# Nanobody variants against a Rap1a immunity protein

The target was a Rap1a immunity protein domain-containing protein from Brevundimonas.

Target sequence, possibly one domain of the protein: MSSLISSLIMAASLSVSSPTIALQDPVSQADRNDLECIALFALMASDPAEQVSGSVGMVYYLGRLEGRNPGTDQVRRFYTWASTYTDAEIGAMIERAAPRCGREMQTLGNTMITVGREMSQGS

Starting nanobody, numbered sequentially along the chain: EVQLLESGGGEVQPGGSLRLSCAASGFTVSDATMSWYRQAPGKQREWVSTISRDGSTKYAESVKGRFTISRDNAKNTLYLQMSSLRAEDTAVYYCAADLAKRRLEKLFMGPAGMYWGQGTLVTVKP

Computed backbone of the complex, before any changes:
């Protein structure tokens, strides 16, 4: 008698605990590109020599991801996405993405300097 | 149990030298990324130097050329040789160990995943 009740409770408990982990939406190419840059800069931030630069880049790309996908927990989305890869896959992905991620950040920095100089001269 | 015990701090005159030691137990120093940090009164803790598992070294710009990180695997000890000391080097110096080997561990753990010693005080007289 008591063993049948215990089995039913066990099954119900297990079925409720799973849904919050799954990635629910397709990952667009734009999102994949930004997630790759987040991985690059997050690893960079784990190195004390590169912590500031890594943190700046990581926050920038998290912001891009949030702007395109408002209301999603972007930090949890990133860690869930990253955990689907092996260590070697993360390394290869970052190596391929690094030139693009670096160029995008440099272009933004250069634009800020150019526009800032332009505006101070026009005033 | 992972333990780190710093020693070798003290008072020195400007231009002087000190060697700090960090005795490790519970792991082998060559299996970890080992670092020195320091905290001056009223300031945030700052990174000083790192020796990676493969033996490669990195230094903060403010200490480059004056400080040398090294380790002795037989004694399981990390060292920081400090020379040309300045008043601004006055701080509590901390030994730190990062045992993470995988990129995913590094992504998730960051500084919160490091083990720390109690610190040793270095005072450079004004």
């Amino acid at each position: 008698m008591s063993s049948l009740i215990s089995s039913l409770i066990m099954a119900a408990s297990l079925s409720v605990s799973s849904p919050t982990i799954a990635l629910q939406d397709p990952v667009s190419q734009a999102d994949r590109n930004d997630l790759e840059c987040i991985a690059l800069f997050a690893l960079m931030a784990s190195d004390p020599a590169e912590q500031v630069s890594g943190s700046v880049g990581m926050v920038y790309y998290l912001g891009r991801l949030e702007g395109r996908n408002p209301g999603t927990d972007q930090v949890r989305r990133f860690y869930t996405w990253a955990s689907t890869y092996t260590d070697a896959e993360i390394g290869a992905m970052i190596e391929r993405a690094a030139p693009r991620c670096g160029r995008e950040m440099q272009t933004l920095g250069n634009t800020m300097i150019t526009v800032g100089r332009e505006m101070s001269q026009g005033s | 149990e992972v333990q780190l015990l710093e020693s070798g701090g003290g008072e020195v005159q400007p231009g002087g030298s000190l060697r700090l030691s960090c005795a490790a137990s519970g792991f082998t120093v060559s299996d970890a990324t080992m670092s020195w940090y320091r905290q001056a009164p009223g300031k945030q803790r700052e990174w000083v130097s790192t020796i990676s598992r493969d033996g490669s070294t990195k230094y903060a710009e403010s200490v480059k050329g004056r400080f040398t990180i090294s380790r002795d695997n037989a004694k399981n000890t990390l060292y920081l040789q400090m020379s040309s000391l300045r008043a601004e080097d006055t701080a509590v110096y901390y030994c730190a160990a990062d045992l993470a080997k995988r990129r995913l561990e590094k992504l998730f753990m960051g500084p919160a995943g490091m083990y720390w010693g109690q610190g040793t005080l270095v005072t450079v007289k004004p």

All structures and effects on binding described here were computed, and none was measured.

## Positions in CDR2 and CDR3

The first candidate combined the binder mutations S56T in CDR2 and A112E in CDR3. The starting nanobody could not be placed reliably on the target, so what its Ser56 and Ala112 touched was unknown. Predicted binding was stronger, and this candidate became the template, the best design so far and the basis for further mutations. Neither Thr56 nor Glu112 kept a steady contact with the target, so the contacts did not explain the gain.

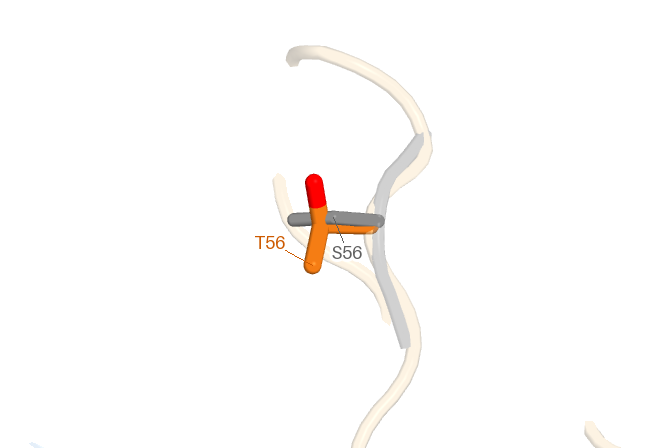
Binder mutation S56T, with the old binder laid onto the new pose, the old side chain gray and the new one orange; target residues, blue in close-ups, were too distant to draw. The close-ups each come from a single predicted structure, whose polar contacts are dashed; the description keeps to bonds found in a majority of the models.

The second candidate carried K58L and R103H. In the template, the binder's Lys58 in CDR2 formed a salt bridge with target Asp47 and rested against Ala49 in the same loop. Its Arg103 in CDR3 lay against target Leu43, Ile90 and Gly91, and held target Asp87 through a salt bridge and a backbone hydrogen bond. The modelled interface deteriorated sharply, and the template was kept. No dependable pose remained. Losing positive charges opposite both aspartates was a possible cause, but the mutations could not be judged separately.

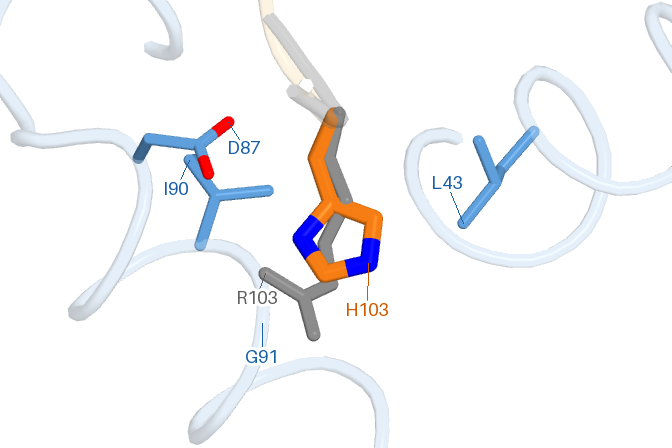
Binder mutation R103H with target Leu43, Asp87, Ile90 and Gly91.

R102N and F108L came next, both in CDR3. The binder's Arg102 had leaned on target Asp87, and its Phe108 on the helical target residues Tyr79 and Ser83. The pair was predicted to weaken binding greatly and was dropped. The nanobody no longer settled in a clear position. Leucine may have covered the helix less well than a broad aromatic ring, although R102N could also have contributed.

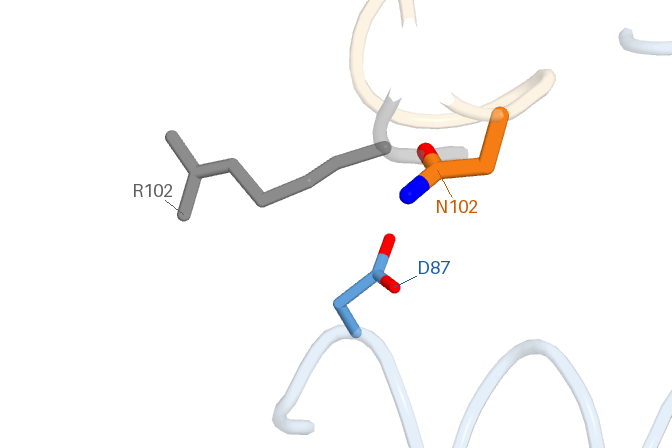
Binder mutation R102N near target Asp87, with the variant laid onto the template's pose.

Another candidate joined T50R in CDR2 to L107G in CDR3. The binder's Thr50 had only grazed target Pro48, whereas its Leu107 sat against target Ala42 and Leu43. Predicted binding was far weaker, so neither mutation was retained. New contacts could not be assigned with confidence. Glycine removed a hydrophobic side chain and could have loosened the loop, while arginine brought bulk and charge near the proline. Either might have accounted for the loss.

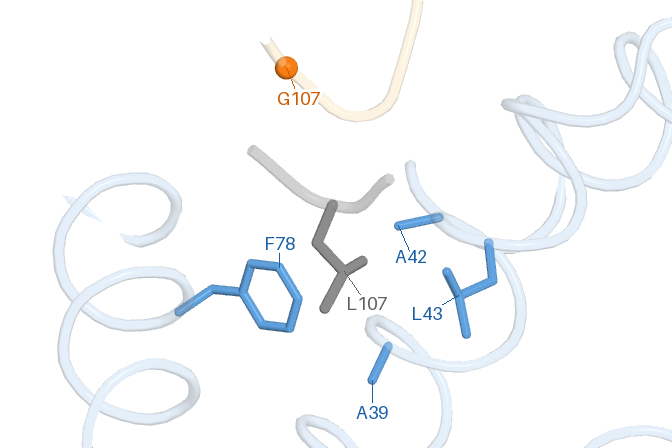
Binder mutation L107G, laid onto the template's pose, with target Ala39, Ala42, Leu43 and Phe78.

L104I was tested alone. The binder's Leu104, in CDR3, had touched target Thr86, Asp87 and Ile90, with a backbone hydrogen bond to Asp87. The modelled interface deteriorated, and leucine stayed. The variant's placement was uncertain. Since isoleucine matches leucine in size and is similarly hydrophobic, shape was the likely issue: a branch next to the backbone may have fitted this part of the loop poorly.

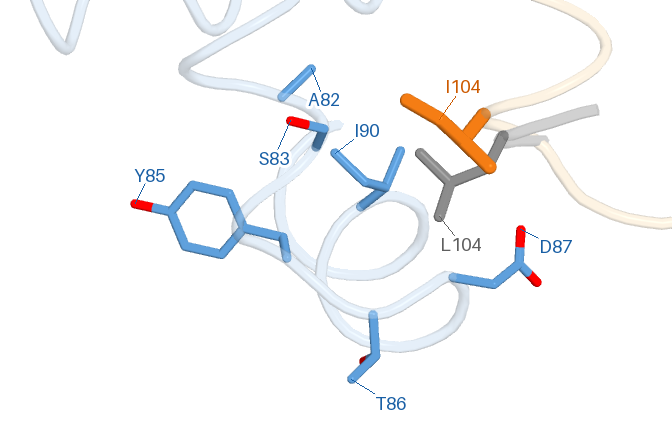
Binder mutation L104I with target Ala82, Ser83, Tyr85, Thr86, Asp87 and Ile90.

## CDR1 and the residues facing target Leu43

S35T altered a CDR1 serine of the binder that had no consistent contact with the target. Predicted binding was essentially unchanged, and the template kept Ser35. Thr35 just brushed target Pro48, which suggested that the extra methyl group was tolerated but added little.

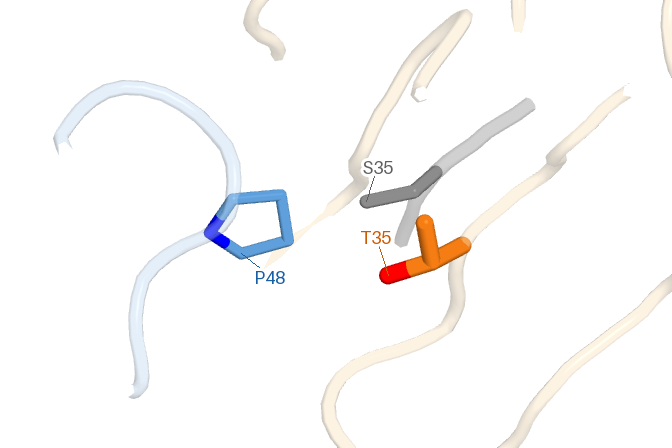
Binder mutation S35T beside target Pro48.

S35A was then paired with R103E. The binder's Ser35 had no regular partner, while its Arg103 lay across target Leu43, Ile90 and Gly91 and bonded to Asp87. These mutations were predicted to weaken binding severely and were discarded. No trustworthy arrangement of the complex emerged. Glutamate would have put a negative charge near target Asp87, making repulsion a reasonable explanation, though S35A was not tested separately.

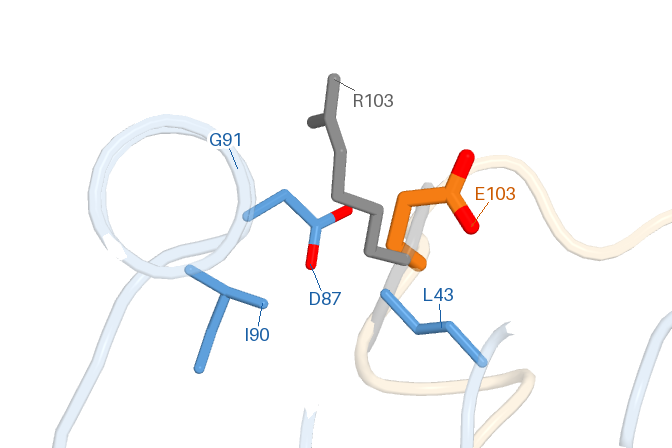
Binder mutation R103E with target Leu43, Asp87, Ile90 and Gly91.

The single mutation K106M replaced a CDR3 lysine that had rested against target Leu43. Predicted binding became much weaker, and the template stood. The variant lacked a well-defined pose. Methionine might seem a natural neighbor for leucine, so the old contact did not explain the result. The lysine's charged end may have mattered for the loop's conformation or its exposure to water.

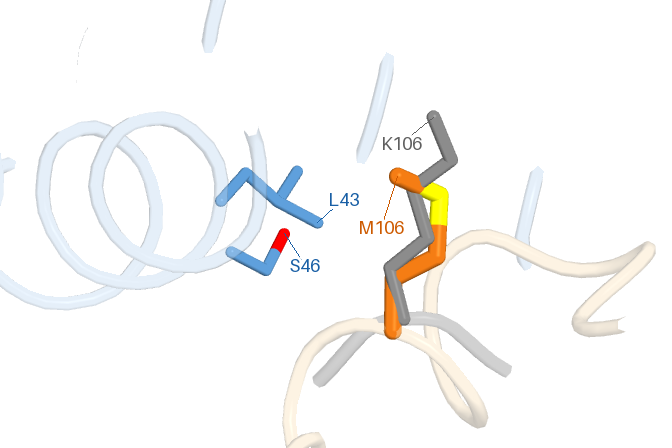
Binder mutation K106M with target Leu43 and Ser46.

The next candidate changed adjacent CDR3 arginines through R102N and R103F. Both had contacted target Asp87, and Arg103 had also reached target Leu43, Ile90 and Gly91. The modelled interface was about as good as before, and the template was not replaced.

The pose nevertheless shifted. The binder's Asn102 scarcely reached target Asp87, while Phe103 kept the backbone hydrogen bond to it and settled against target Ala39, Leu43, Phe78 and Ile90. Binder Tyr37 gained a hydrogen bond to target Asp47, binder Leu104 met target Ser83, and binder Lys106 made a backbone hydrogen bond to target Ser46. Meanwhile, binder Trp47 left target Pro48, and binder Lys58 lost target Asp47 and Ala49. The aromatic packing and new hydrogen bonds may have roughly offset the lost salt bridges.

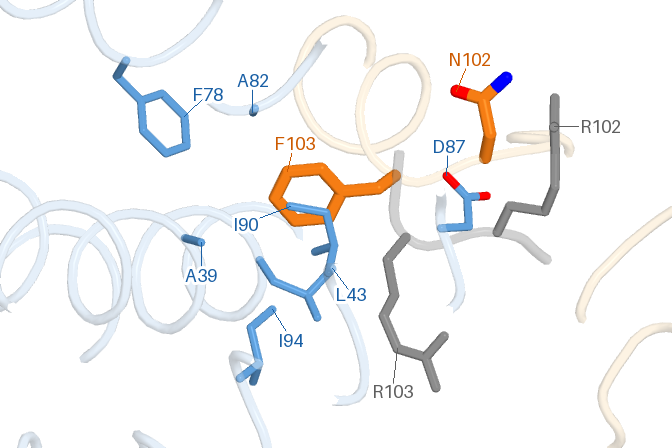
Binder mutations R103F and R102N with target Ala39, Leu43, Phe78, Ala82, Asp87, Ile90 and Ile94.

K58Q and R103Q put glutamines in place of the binder residues that formed salt bridges with target Asp47 and Asp87, respectively. The modelled interface deteriorated markedly, and both mutations were set aside. The complex was too uncertain for its contacts to be read. Glutamine can form hydrogen bonds, but it probably supplied neither the charge attraction of the old residues nor enough hydrophobic surface to compensate.

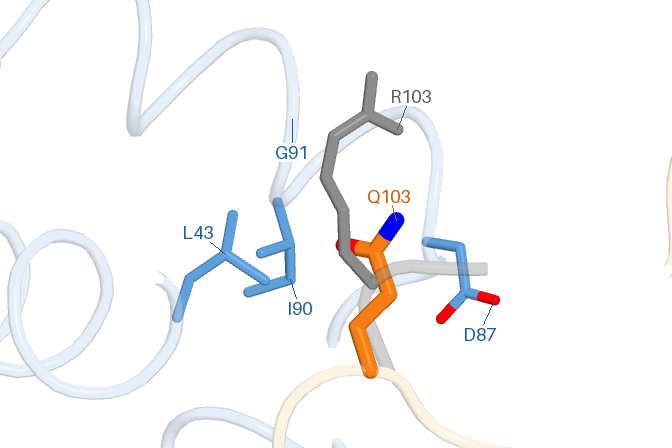
Binder mutation R103Q with target Leu43, Asp87, Ile90 and Gly91.

K106L returned to the binder lysine that lay beside target Leu43. It was predicted to weaken binding greatly, so Lys106 remained. Again the nanobody had no reliable placement. With methionine and leucine each unfavorable on its own, the position appeared to need something lysine offered beyond nonpolar contact, perhaps its charge.

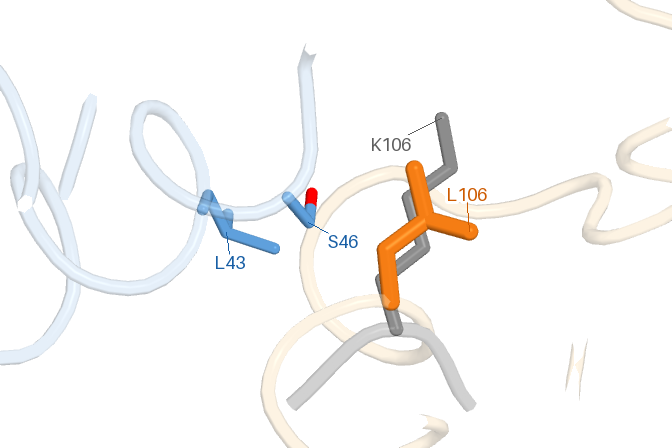
Binder mutation K106L, laid onto the template's pose, with target Leu43 and Ser46.

## CDR3 and the target's helical surface

R103Y was tested alone. The binder's arginine had touched target Leu43, Ile90 and Gly91, with a salt bridge and a backbone hydrogen bond to target Asp87. Predicted binding was far stronger, and this candidate became the template.

Tyr103 nestled against target Ala39, Leu43, Phe78 and Ile90, kept the backbone hydrogen bond to Asp87, and added a hydrogen bond to the backbone of target Ala39. As the pose shifted, binder Leu104 gave up target Thr86 and Asp87, including its hydrogen bond, for target Tyr79 and Ser83. Binder Leu107 also reached Tyr79. Tyrosine probably suited this site because its ring covered a hydrophobic patch between helices while its hydroxyl found a polar partner, together outweighing the lost salt bridge.

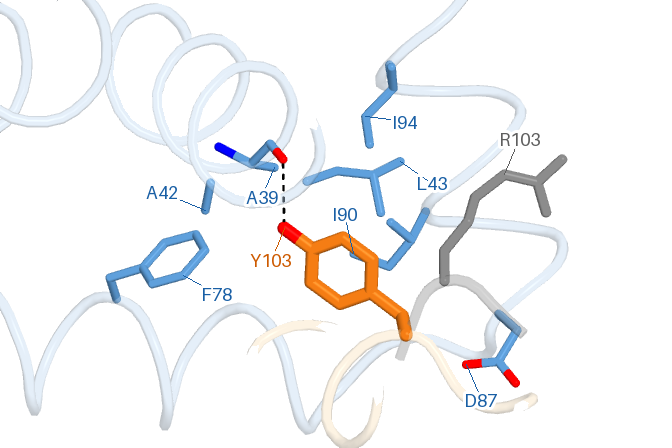
Binder mutation R103Y with target Ala39, Ala42, Leu43, Phe78, Asp87, Ile90 and Ile94.

Y103H and L104S were made on this template, where binder Tyr103 occupied the hydrophobic patch and binder Leu104 lay against target Tyr79 and Ser83. The modelled interface deteriorated greatly, and the candidate was dropped. In a shifted pose, His103 touched target Leu43, Ile90 and Gly91 but no longer Ala39 or Phe78. Both new residues made backbone hydrogen bonds to target Asp87. Binder Leu107 exchanged target Tyr79 for Leu43, and binder Phe108 gained target Ala82 and Ser83. The smaller, more polar pair probably buried too little hydrophobic surface, though the share of each was unknown.

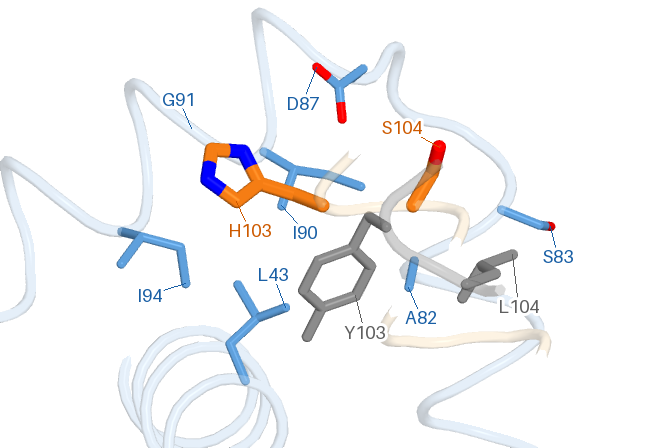
Binder mutations Y103H and L104S with target Leu43, Ala82, Ser83, Asp87, Ile90, Gly91 and Ile94.

L104D and L107K followed. The binder's Leu104 had contacted target Tyr79 and Ser83, and its Leu107 had contacted target Ala42, Phe78 and Tyr79. Predicted binding was much weaker, and the template retained both leucines. No convincing pose was found. Burying charged groups against this largely nonpolar surface would have carried a high cost in lost hydration, a likely problem for either mutation.

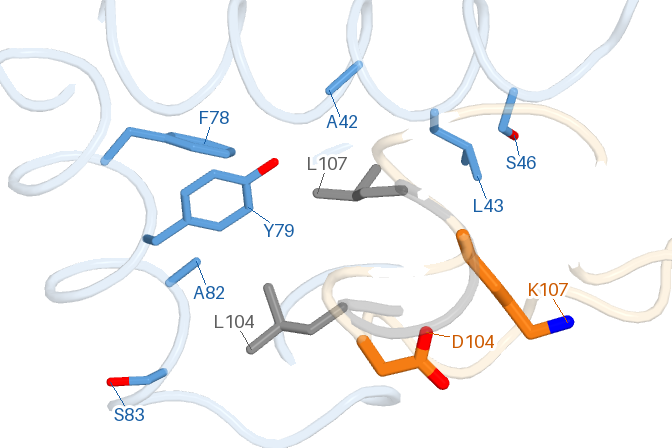
Binder mutations L107K and L104D with target Ala42, Leu43, Ser46, Phe78, Tyr79, Ala82 and Ser83.

## The target's acidic residues and neighboring helices

K58S was combined with R102N. The binder's Lys58 now formed salt bridges with target Asp47 and Glu50 and touched Ala49, while its Arg102 made only glancing contact with target Asp87. The combination was predicted to weaken binding substantially and was not kept. The nanobody's position became uncertain. Losing the lysine's attraction to the acidic loop seemed a likely cause, but an effect of R102N could not be excluded.

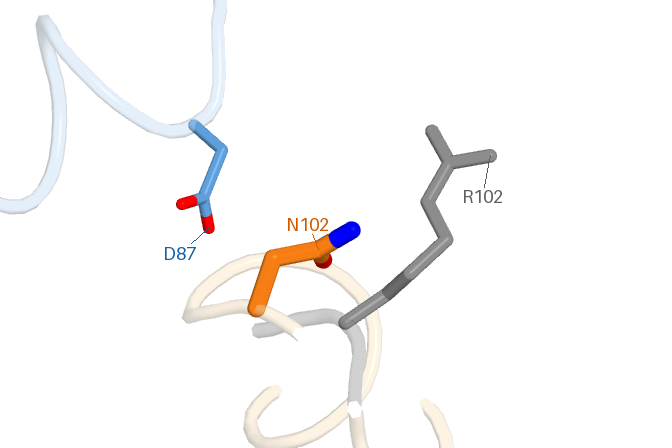
Binder mutation R102N beside target Asp87.

Another candidate carried L107V and E112A, the latter restoring the starting residue. Binder Leu107 had lain against target Ala42, Phe78 and Tyr79, whereas binder Glu112 had no lasting target contact. The modelled interface improved, and both mutations entered the template. Val107 touched only target Ala42, Ala112 had no steady partner, and binder Phe108 gained contacts with target Val75 and Phe78. The smaller, still hydrophobic valine may have made room for the neighboring ring. Removing a negative charge near an acidic target might also have helped, so neither mutation could be credited alone.

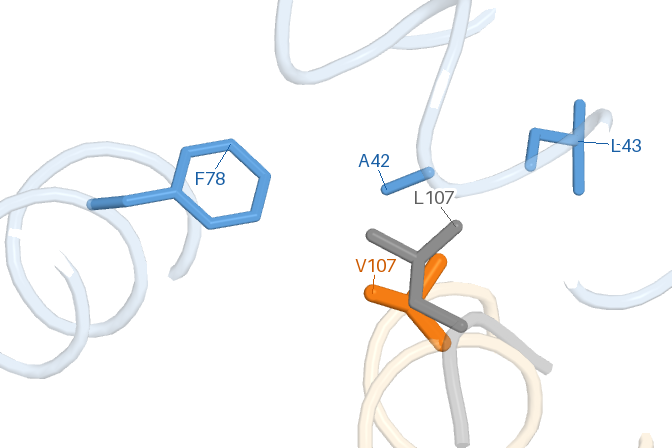
Binder mutation L107V with target Ala42, Leu43 and Phe78, the old binder laid onto the new pose.

K58N and Y103F were then made together. Binder Lys58 had formed a salt bridge with target Asp47, and binder Tyr103 had filled the hydrophobic patch while hydrogen bonding to target Ala39 and Asp87. Predicted binding was far weaker, leaving the template unchanged. The pose moved, and Asn58 touched target Ala49 with no salt bridge. Phe103 still met target Ala39, Leu43, Phe78 and Ile90 but lacked the hydrogen bonds. Ring packing alone was apparently insufficient, although the polar losses at the two positions could not be disentangled.

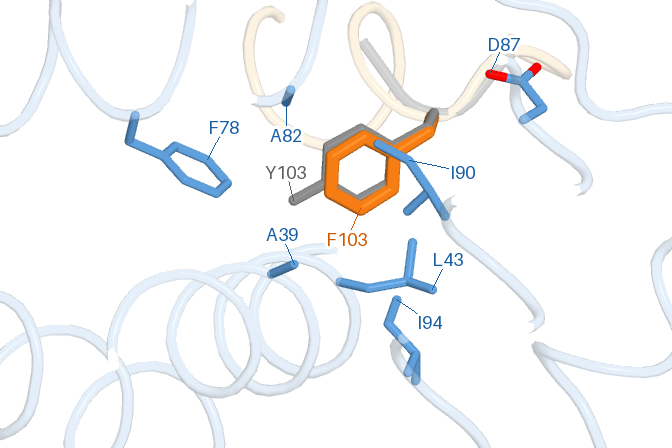
Binder mutation Y103F with target Ala39, Leu43, Phe78, Ala82, Asp87, Ile90 and Ile94, the old binder laid onto the new pose.

R102N was also paired with A112E. In this template, binder Arg102 formed a salt bridge with target Asp87, and binder Ala112 had no regular contact. The modelled interface deteriorated, and neither mutation was adopted. Asn102 only skimmed Asp87, and Glu112 found no steady partner. In the altered pose, binder Tyr37 hydrogen bonded to target Asp47, and binder Lys106 met target Ser46 through packing and a backbone hydrogen bond. However, binder Trp47 lost target Pro48 and Ala49, and binder Lys58 lost its salt bridge to Asp47. A less positive binder may have suited these acidic sites less well.

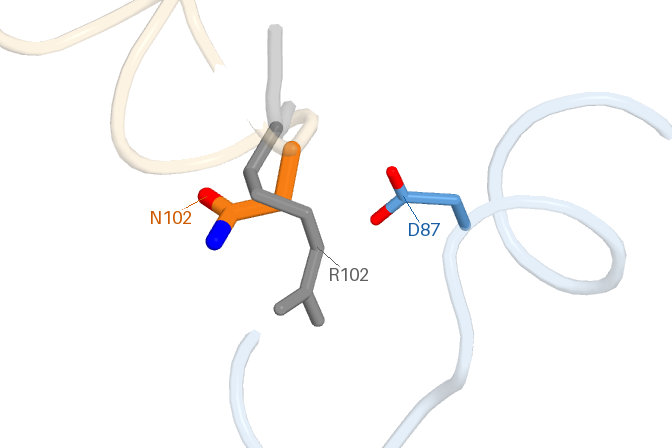
Binder mutation R102N with target Asp87.

## The interface as a whole

The best design overall was the candidate that introduced L107V and E112A. It differed from the start by S56T, R103Y and L107V, had a confidently modelled interface, and was predicted to bind far more strongly.

Final nanobody sequence: EVQLLESGGGEVQPGGSLRLSCAASGFTVSDATMSWYRQAPGKQREWVSTISRDGTTKYAESVKGRFTISRDNAKNTLYLQMSSLRAEDTAVYYCAADLAKRYLEKVFMGPAGMYWGQGTLVTVKP

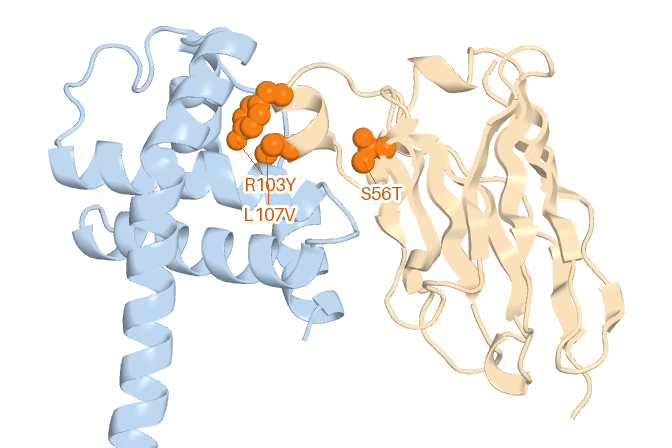
The whole final complex, with the target pale blue, the binder pale orange, and side chains that differ from the start as orange spheres.

The predictions favored a hydrophobic stretch of CDR3 against the target's helices. The clearest preference was for tyrosine at binder position 103, with its ring against target Ala39, Leu43, Phe78 and Ile90 and a hydrogen bond to the Ala39 backbone. Beside it, the favored binder placed Leu104 against target Tyr79 and Ser83, a compact Val107 against target Ala42, and an aromatic Phe108 against target Val75, Phe78 and Tyr79.

Around this patch, the predictions favored positive side chains, with binder Lys58 opposite target Asp47 and binder Arg102 opposite target Asp87, although neither was mutated alone. The binder's framework residue Trp47, never varied, covered target Pro48 and Ala49. Lysine was also preferred at binder position 106, despite not being among the final contacts.

The single mutations argued against isoleucine at binder position 104 and against methionine or leucine at 106. With less certainty, because they came in pairs, the predictions also disfavored histidine, glutamine or glutamate at 103, polar or charged residues at 104, glycine or lysine at 107, leucine at 108, arginine at 50, and removal of the positive charge at 58.